The starting design is an antibody Fv that sits against a mostly helical face of the bacterial ribonuclease VapC and an adjoining loop. All structures and binding effects described here are computed, not measured.

Target sequence: MSASVMFLLDVNVPMYAAGREHPYKEACQSVLRAVTRTQITVAIDTEIVQEILHRYGALGRYTEASTLASDLLTLVPTVYPVTLRDVKLAIELFRQYAPQGVRSRDVIHVAVMLNNGIREIISTDKHFDIIAGIHRVDPTDLAQRL

Starting design: VH: QVQLVQSGAEVKKPGSSVKVSCKASGGTFSSSHVSWVRQAPGQGLEWMGWILPIFGLTNYAQKFQGRVIITADESSNTAYMELNSLKSEDTAVYYCAKPRVEDDEGRNGIQRIGLAIWGQGTMVTVSS VL: DIVLTQTPLSLPVSLGDQASISCRSSQSVNPDDGGSSLHWYLQKPGQSPKLLIYKISNRDSGVPDRFSGSGSGTDFTLKISRVEAEDLGVYFCSQETSRFDLTFGAGTKLELK

Computed backbone of the complex, before any changes:
């Protein structure tokens, strides 16, 4: 991997790594292990924390939510805030891509990526394939190259 | 403030195994990994490995690969270190330790503060 | 594998002396890399190690200001401006070699002459 290439990490990667048995679990664990070994350079944005707290909170799994979010924040070296500039861009992206099934949280991630010059996202969500200007890398494909 | 409380001293025979526990109290294991460090009598500190329980990730120092197993039970806030095929040179005090995590206002993120939290140590004696 | 070399291994002092302990790494420490940093610990007899200095120069909470850390690249120093009796013990440097992996120097025993 080039030291200059940075990936945004989507929420499904840490969630699969921490979750029950699933075809993606081992691949997502391999991706996170590569982060701990500095084999890949990753960032997250602060929206990912809201996603974790919301999803786990809706299930009453409050301690797991806080543990997952906290450990993710310490694992990943770079954490971008979601700014007003990001939100303004996300509104435009939502208008353009939501009819094709792209969700509101996804366009926030894309806006953060575009405003910070990040072109790669590690995600199991194929909806990112629709969005111009970014490239999705599936955790399974990435894990095979590590 | 998180405190780490370890299991009591053990006397073992060569070829056996030992499993040392490390329980977090006054908090949780959340906010970073747990490391295991040992110290033979009169010797320096030797890192053995770490675990990040929520993601099921571990890594071990090369010297201990194949002999050490680090696990955790998040429901009990307890980490474990198991060392197999014990030899007399494995006689040591075994520590668990973890970083303290603080905001890194300069980087707009989180920083780890070394190994700021240590258990009291567990003496393991290997003799025939 | 990263090797930390501490010098001296034994440092006899009188109370009130200035003391200086060196730590040299086989691999450079990048202060902007969230996966690598250098720390100092003090271990007093019969006690667990205690964090003293983190990220080269930051004193941990409760550490007196007579302790200072400095350095860059591969060369790092811990200084004690005026040694007190409670400062006696073994000093270890430690380097994080990736996000969470780490190694220790062999230690420097600070002891009375």
């Amino acid at each position: 991997m080039s030291a200059s290439v940075m990936f945004l990490l989507d929420v499904n990667v840490p969630m699969y790594a921490a979750g029950r048995e699933h075809p993606y679990k081992e691949a997502c664990q391999s991706v996170l292990r590569a982060v701990t070994r500095t084999q890949i350079t990753v960032a997250i944005d602060t929206e990912i924390v809201q996603e974790i707290l919301h999803r786990y909170g809706a299930l009453g799994r409050y301690t797991e939510a806080s543990t997952l979010a906290s450990d993710l924040l310490t694992l990943v070296p770079t954490v971008y805030p979601v700014t007003l500039r990001d939100v303004k861009l996300a509104i435009e992206l939502f208008r353009q891509y939501a009819p094709q099934g792209v969700r509101s949280r996804d366009v926030i991630h894309v806006a953060v990526m575009l405003n910070n010059g990040i072109r790669e996202i590690i995600s199991t969500d194929k909806h990112f394939d629709i969005i111009a200007g970014i490239h999705r890398v599936d955790p399974t494909d990435l894990a095979q190259r590590l | 403030q998180v405190q780490l409380v370890q299991s009591g001293a053990e006397v073992k025979k060569p070829g056996s195994s030992v499993k040392v526990s490390c329980k977090a109290s006054g908090g949780t294991f959340s906010s970073s990994h747990v490391s295991w460090v040992r110290q033979a009598p009169g010797q320096g500190l030797e890192w053995m490995g770490w675990i990040l329980p929520i993601f099921g990730l571990t890594n071990y120092a090369q010297k201990f690969q194949g002999r050490v197993i680090i696990t955790a039970d998040e429901s009990s806030n307890t980490a474990y270190m198991e060392l197999n095929s014990l030899k007399s040179e494995d006689t040591a005090v075994y520590y668990c330790a973890k970083p303290r995590v603080e905001d890194d206002e300069g980087r707009n993120g989180i920083q780890r503060i070394g190994l700021a939290i240590w258990g009291q140590g567990t003496m393991v004696t290997v003799s025939s | 594998d990263i090797v930390l070399t501490q010098t001296p291994l034994s440092l006899p002092v009188s109370l009130g002396d200035q003391a200086s302990i060196s730590c040299r790494s086989s691999q450079s420490v990048n202060p902007d890399d969230g996966g690598s940093s250098l720390h100092w610990y003090l271990q007093k007899p019969g006690q667990s190690p205690k964090l003293l200095i983190y990220k080269i120069s930051n004193r941990d909470s409760g550490v007196p200001d007579r302790f200072s850390g400095s350095g860059s690249g591969t060369d790092f120093t811990l200084k004690i401006s005026r040694v007190e009796a409670e400062d006696l013990g073994v000093y270890f440097c430690s380097q994080e070699t990736s996000r969470f992996d780490l190694t220790f120097g062999a230690g420097t025993k600070l002891e009375l002459k």

The prefixes H: and L: mark the binder's heavy and light chains, each numbered sequentially rather than by an antibody scheme. Target residues have no prefix.

In CDR-H2, H:F55 lies among P14, A18, L32, L68, D71, L72 and L75, flanked by H:L52, H:I54 and H:L57. CDR-H1 meets the helix carrying T67, D71 and T74, CDR-H3 reaches L73, T74 and P77, and CDR-L3 rests on T36 and the stretch from T74 to P77. Each round is compared with the parent, the best design so far.

Round 1 makes the heavy-chain substitutions L to I at position 52 and N to D at 108, with light-chain S to N at 98 and F to G at 100. Given these, the binder is predicted to bind far worse, and no reliable pose emerges. In the parent, H:L52 packs against D71, H:N108 grazes V79 and P81, L:S98 hydrogen-bonds to the T36 backbone, and L:F100 covers T36 and L75. Glycine cannot replace that ring, but no single substitution can be blamed.

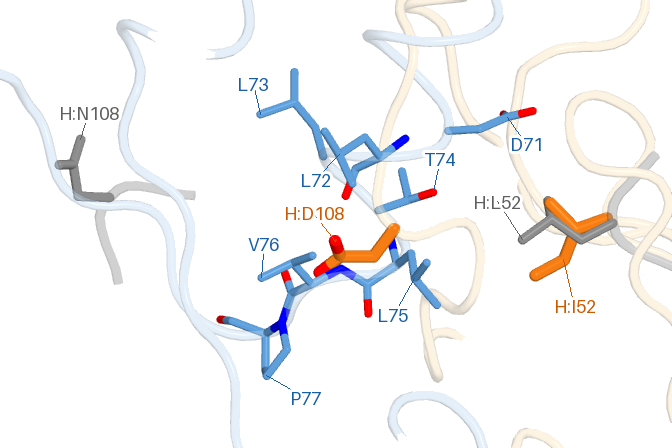
H:N108D and H:L52I laid onto the parent's pose near D71 to P77, with old side chains gray, new ones orange and target residues blue. Only one of the repeated predictions is pictured each time, with dashes for its possible hydrogen bonds; the description keeps to bonds found in a majority of the models.

Round 2 changes the heavy chain by S to L at position 32, G to Q at 56, R to Y at 107 and I to K at 110. The combination seems to hurt predicted binding badly. H:L32 loses the serine's backbone hydrogen bond to D71, and H:Y107 loses the arginine's bond to the P77 backbone. H:K110 only brushes P77, where isoleucine lay against L73 and T74. New hydrogen bonds from H:Q56 to Q29 and from H:S31 to D71 apparently do not compensate.

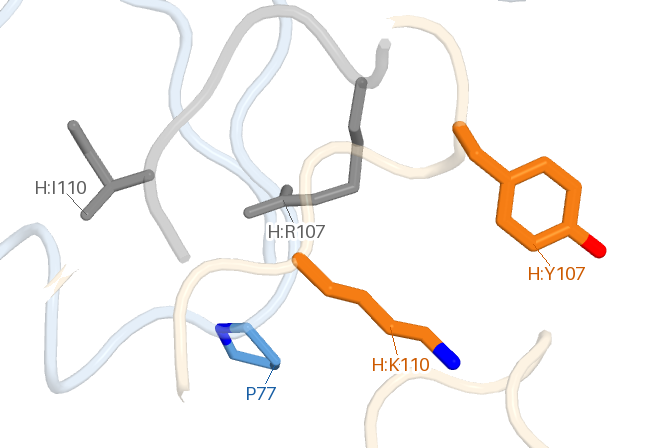
H:I110K and H:R107Y near P77, with the parent laid onto the new pose.

Round 3 substitutes F to L at heavy position 55, and predicted engagement of the target wanes. Leucine keeps P14, L68 and the backbone hydrogen bond to Q29, but no longer reaches A18, L32, D71, L72 or L75. The pose shifts, and H:S32 and H:I54 both let go of D71. This largely nonpolar pocket appears to need the breadth of the aromatic ring.

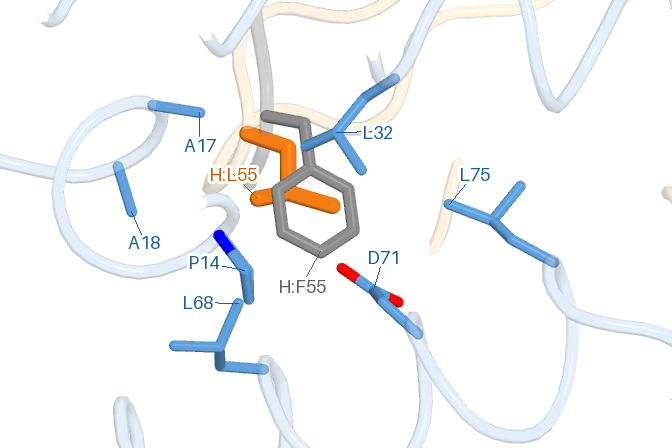
H:F55L among P14, A17, A18, L32, L68, D71 and L75.

Round 4 combines heavy-chain S to N at position 30, T to S at 58 and N to I at 59 with light-chain F to P at 100. The variant is expected to bind far less avidly than the parent and cannot be placed with confidence. In the parent, H:S30 contacts T67, while H:T58 and H:N59 only skim R33 and R37. Losing the L:F100 ring from T36 and L75 is a plausible cause, though it is not isolated here.

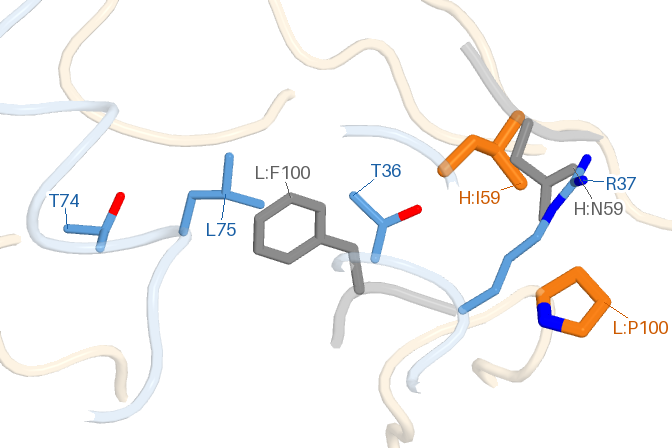
L:F100P and H:N59I laid onto the parent's pose near T36, R37, T74 and L75.

Round 5 introduces S to E at heavy position 31, with which the binder is predicted to bind much worse. The backbone of H:S31 hydrogen-bonds to D71 and T74, whereas glutamate makes only glancing contact with these residues, T67 and S70. A longer, negatively charged side chain beside D71 probably keeps the loop from settling against the helix.

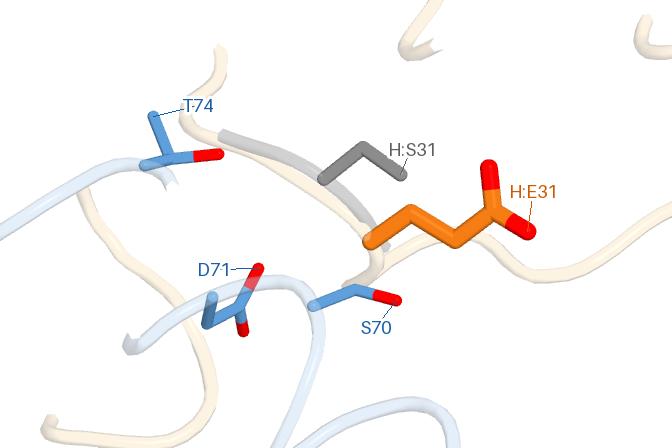
H:S31E beside S70, D71 and T74.

In round 6, the change of L to Q at heavy position 52 seems to hurt modelled binding severely, leaving no dependable pose. H:L52 packs against D71, and a polar amide is evidently no substitute despite that residue's charge. As the isoleucine variant of round 1 also fares poorly, leucine's shape may matter along with its nonpolar character.

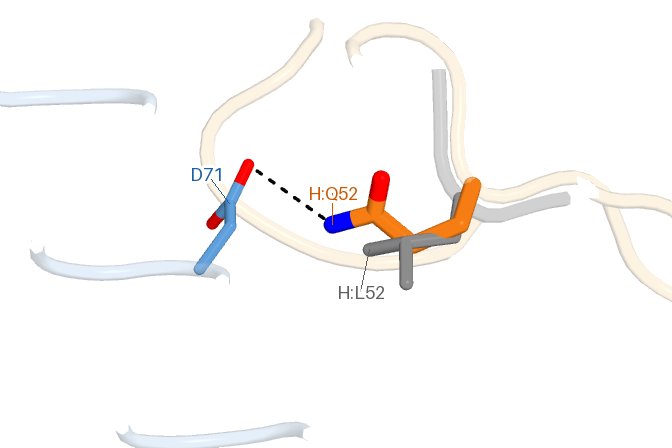
H:L52Q next to D71.

Round 7 substitutes G to L at heavy position 56. Computed engagement falls steeply, and the pose becomes uncertain. H:G56 scarcely meets Q29 and R33, so lost contacts do not explain the result. Glycine may permit a turn in CDR-H2 that larger residues strain, which would also fit the glutamine variant of round 2.

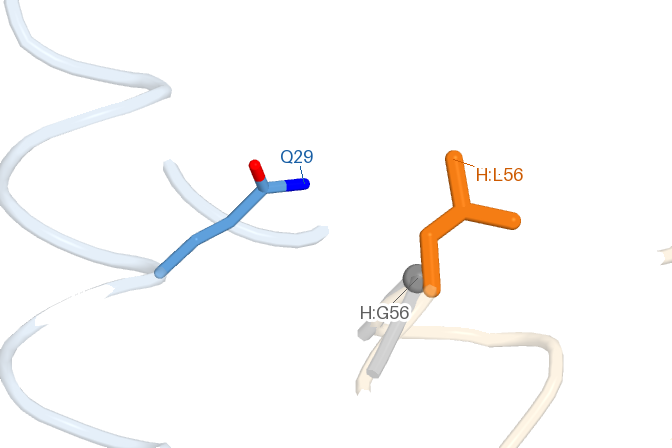
H:G56L near Q29.

Round 8 tests R to L at heavy position 107, and the variant is expected to bind much less avidly than the parent. The arginine's hydrogen bond to the P77 backbone gives way to a main-chain bond with V79 and packing against Y80. Since tyrosine in round 2 also loses the P77 bond, a long hydrogen-bond donor may suit this site, although the contacts alone do not explain so large a drop.

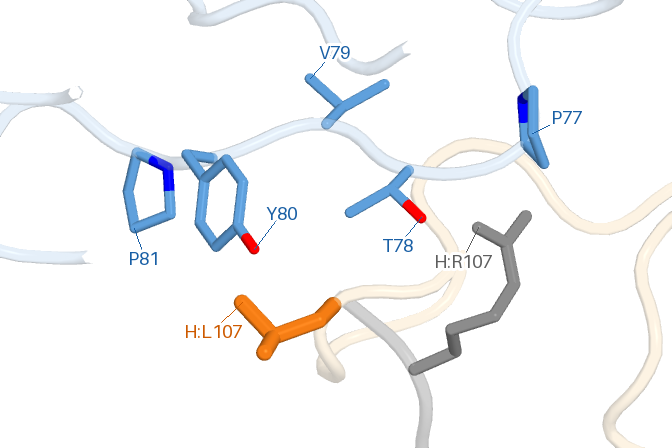
H:R107L along the loop from P77 to P81.

Round 9 brings heavy-chain S to H at position 30 and I to L at 54, with light-chain R to F at 99 and F to H at 100. So altered, the binder is predicted to bind far worse, and it has no credible pose. In the parent, H:S30 meets T67 and H:I54 covers T67, L68 and D71. L:R99 hydrogen-bonds to the backbone of T74 and L75, which a phenylalanine side chain cannot do, and the ring of L:F100 becomes smaller and more polar. The separate effects are unresolved.

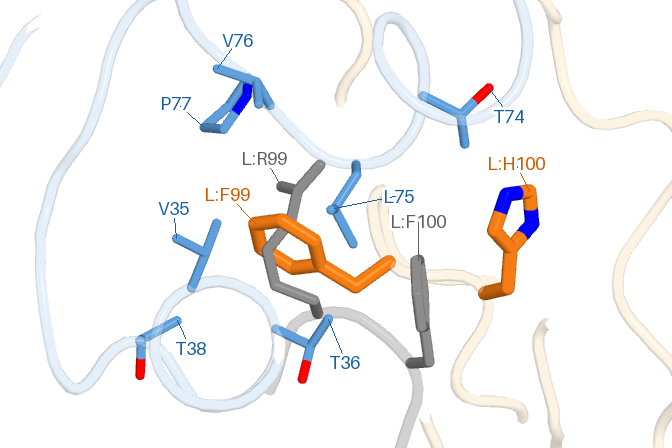
L:R99F and L:F100H near V35, T36, T38 and T74 to P77.

In round 10, the change of F to M at light position 100 seems, even alone, to hurt predicted binding greatly, and no pose is well supported. Methionine is nonpolar but flexible, and lacks the flat face that phenylalanine presents to T36 and L75. A need for that large nonpolar ring would also fit the variants carrying glycine, proline and histidine here.

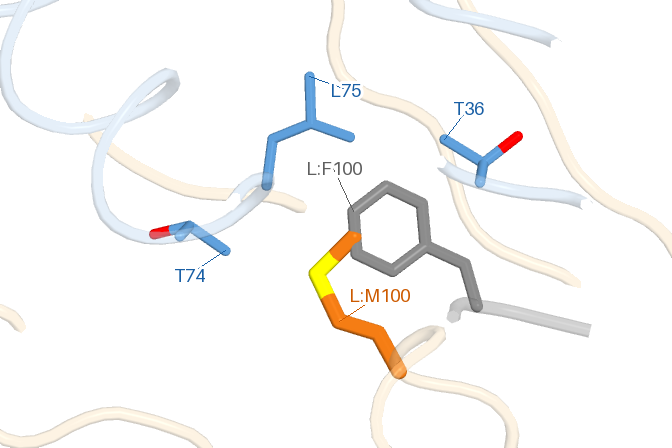
L:F100M beside T36, T74 and L75.

Round 11 substitutes D to Y at heavy position 103, in CDR-H3, and predicted engagement intensifies. Neither residue holds a steady contact with the target at this stage, so the contacts do not explain the gain. Removing a negative charge or altering the loop's preferred shape could contribute. This variant becomes the parent.

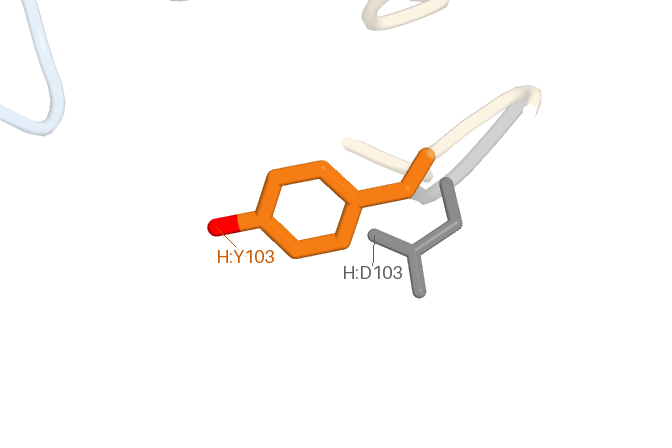
H:D103Y, with no target residue close enough to be drawn.

Round 12 makes P to L at heavy position 99, at the base of CDR-H3. The variant is predicted to bind more avidly than the parent and is carried forward. Proline has no steady contact and leucine only grazes T74, but H:S31 and H:S32 gain side-chain hydrogen bonds to D71, and H:R112 replaces H:I110 against T74. The benefit is probably indirect, with the removal of proline's backbone constraint letting nearby loops settle differently.

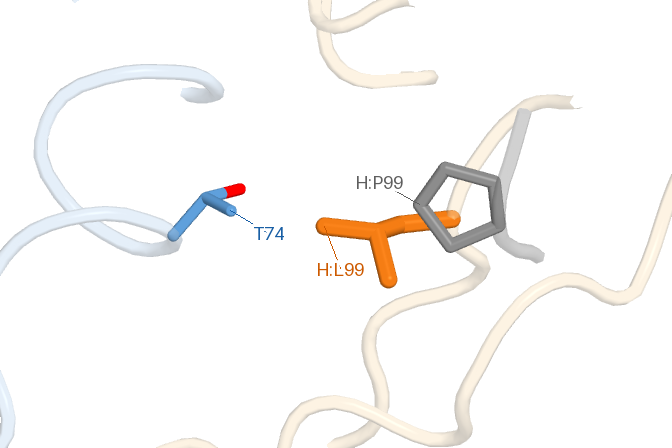
H:P99L near T74.

Round 13 alters CDR-H3 by V to A at position 101, N to P at 108, G to Y at 109 and R to I at 112. With this set the binder is predicted to bind better, and it becomes the new parent. H:A101 and H:I112 give up their predecessors' packing on T74, and H:Y109 only brushes P77 and T78. H:P108 trades the asparagine's contact with P81 for T78, Y80 and a main-chain hydrogen bond with V79. H:I110 adds a main-chain bond with P77, and H:L52 reaches L75. Backbone pairing with the target loop may underlie the gain, but no substitution can be credited alone.

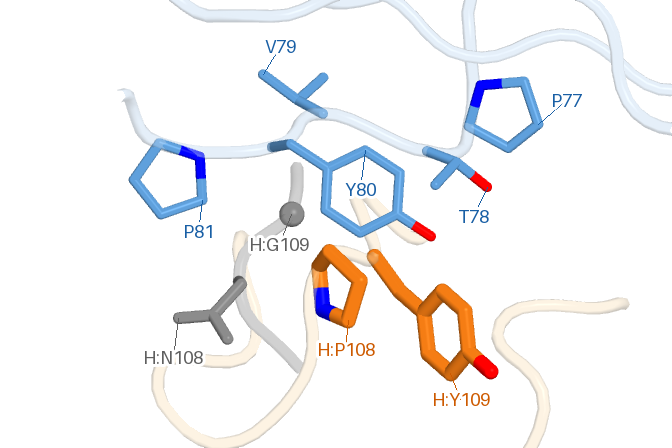
H:N108P and H:G109Y along the loop from P77 to P81.

In round 14, the change of F to M at heavy position 29 seems to do essentially nothing to predicted binding, and the parent is retained. The CDR-H1 phenylalanine makes only marginal contact with S66 and methionine makes no lasting contact, so little is at stake at the interface.

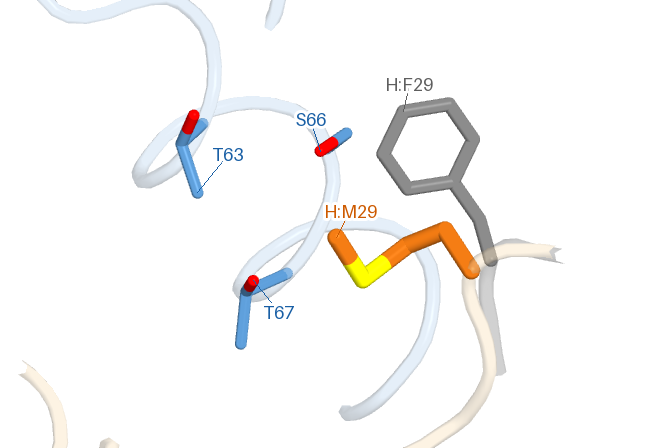
H:F29M near T63, S66 and T67.

Round 15 combines heavy-chain F to P at position 55, N to G at 59 and P to S at 108 with light-chain R to E at 99. Modelled engagement wanes sharply. H:P55 keeps the backbone bond to Q29 but vacates the pocket, and L:E99 loses the arginine's bonds to the T74 and L75 backbone, whose carbonyls a carboxylate would not suit. H:S108 keeps V79 and Y80 but loses T78, while H:G59 drops a faint contact with R37. The empty pocket is a likely contributor, given round 3.

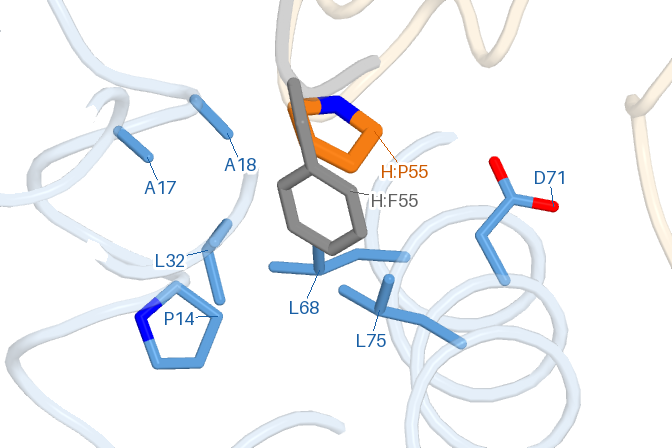
H:F55P among P14, A17, A18, L32, L68, D71 and L75.

Round 16 tests I to T at heavy position 110. The variant is expected to bind about as well as the parent, which stays in place. Threonine loses the packing against L73 and V79 but preserves the main-chain hydrogen bond with P77, suggesting that the backbone matters more than side-chain bulk in this version of the loop.

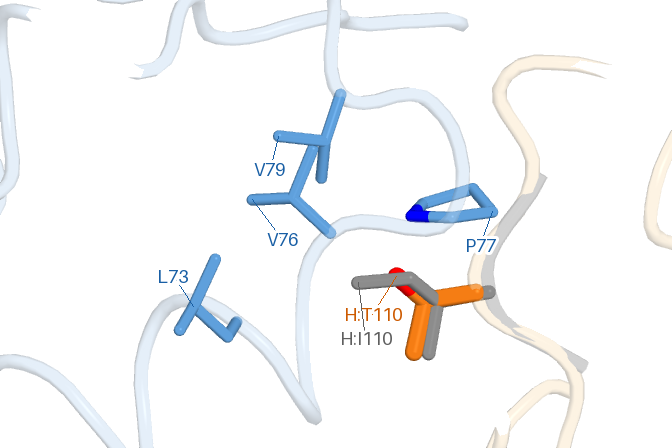
H:I110T beside L73, V76, P77 and V79.

Round 17 substitutes F to Y at heavy position 29, with which the binder is predicted to bind no differently, so the parent is kept. Tyrosine, like methionine, gives up the slight touch on S66, consistent with a position peripheral to the interface.

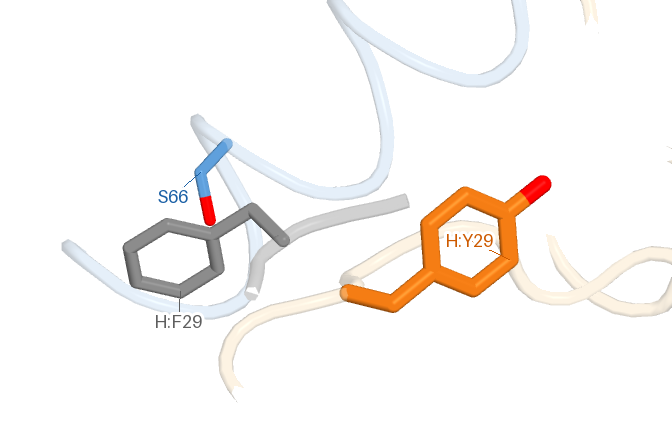
H:F29Y near S66.

The best design overall is the round 13 variant, carrying H:P99L, H:V101A, H:D103Y, H:N108P, H:G109Y and H:R112I, all in CDR-H3. It is predicted to bind far better than the start, with a confidently modelled interface in which H:Y103 now hydrogen-bonds to the V79 backbone.

Final design: VH: QVQLVQSGAEVKKPGSSVKVSCKASGGTFSSSHVSWVRQAPGQGLEWMGWILPIFGLTNYAQKFQGRVIITADESSNTAYMELNSLKSEDTAVYYCAKLRAEYDEGRPYIQIIGLAIWGQGTMVTVSS VL: DIVLTQTPLSLPVSLGDQASISCRSSQSVNPDDGGSSLHWYLQKPGQSPKLLIYKISNRDSGVPDRFSGSGSGTDFTLKISRVEAEDLGVYFCSQETSRFDLTFGAGTKLELK

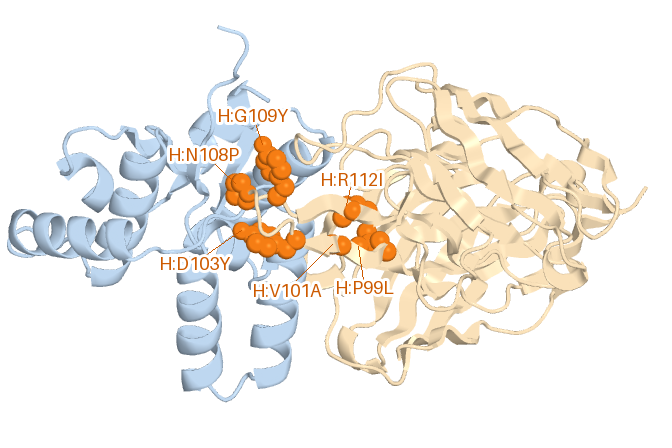
The final complex, with the target pale blue, the binder pale orange and side chains that differ from the start as orange spheres.

For this target, the predictions favor phenylalanine at H:55 to fill the pocket lined by P14, A18, L32, L68, L72 and L75, and another at L:100 against T36 and L75. Around H:55 they favor leucine at H:52 and glycine at H:56, with nonpolar H:I54 and H:L57 retained. Small hydroxyl side chains at H:31 and H:32 suit D71, and arginine at L:99 suits the backbone of T74 and L75, although only combined substitutions probe H:32 and L:99. The room for predicted gains lies in CDR-H3, with tyrosine at H:103, leucine at H:99, and main-chain pairing of H:108 and H:110 with V79 and P77. H:29 tolerates methionine or tyrosine, and H:110 tolerates threonine. The predictions argue against replacing either interface phenylalanine, placing an acid at H:31 beside D71, making H:52 polar, adding bulk at H:56, or exchanging H:R107 for a nonpolar residue.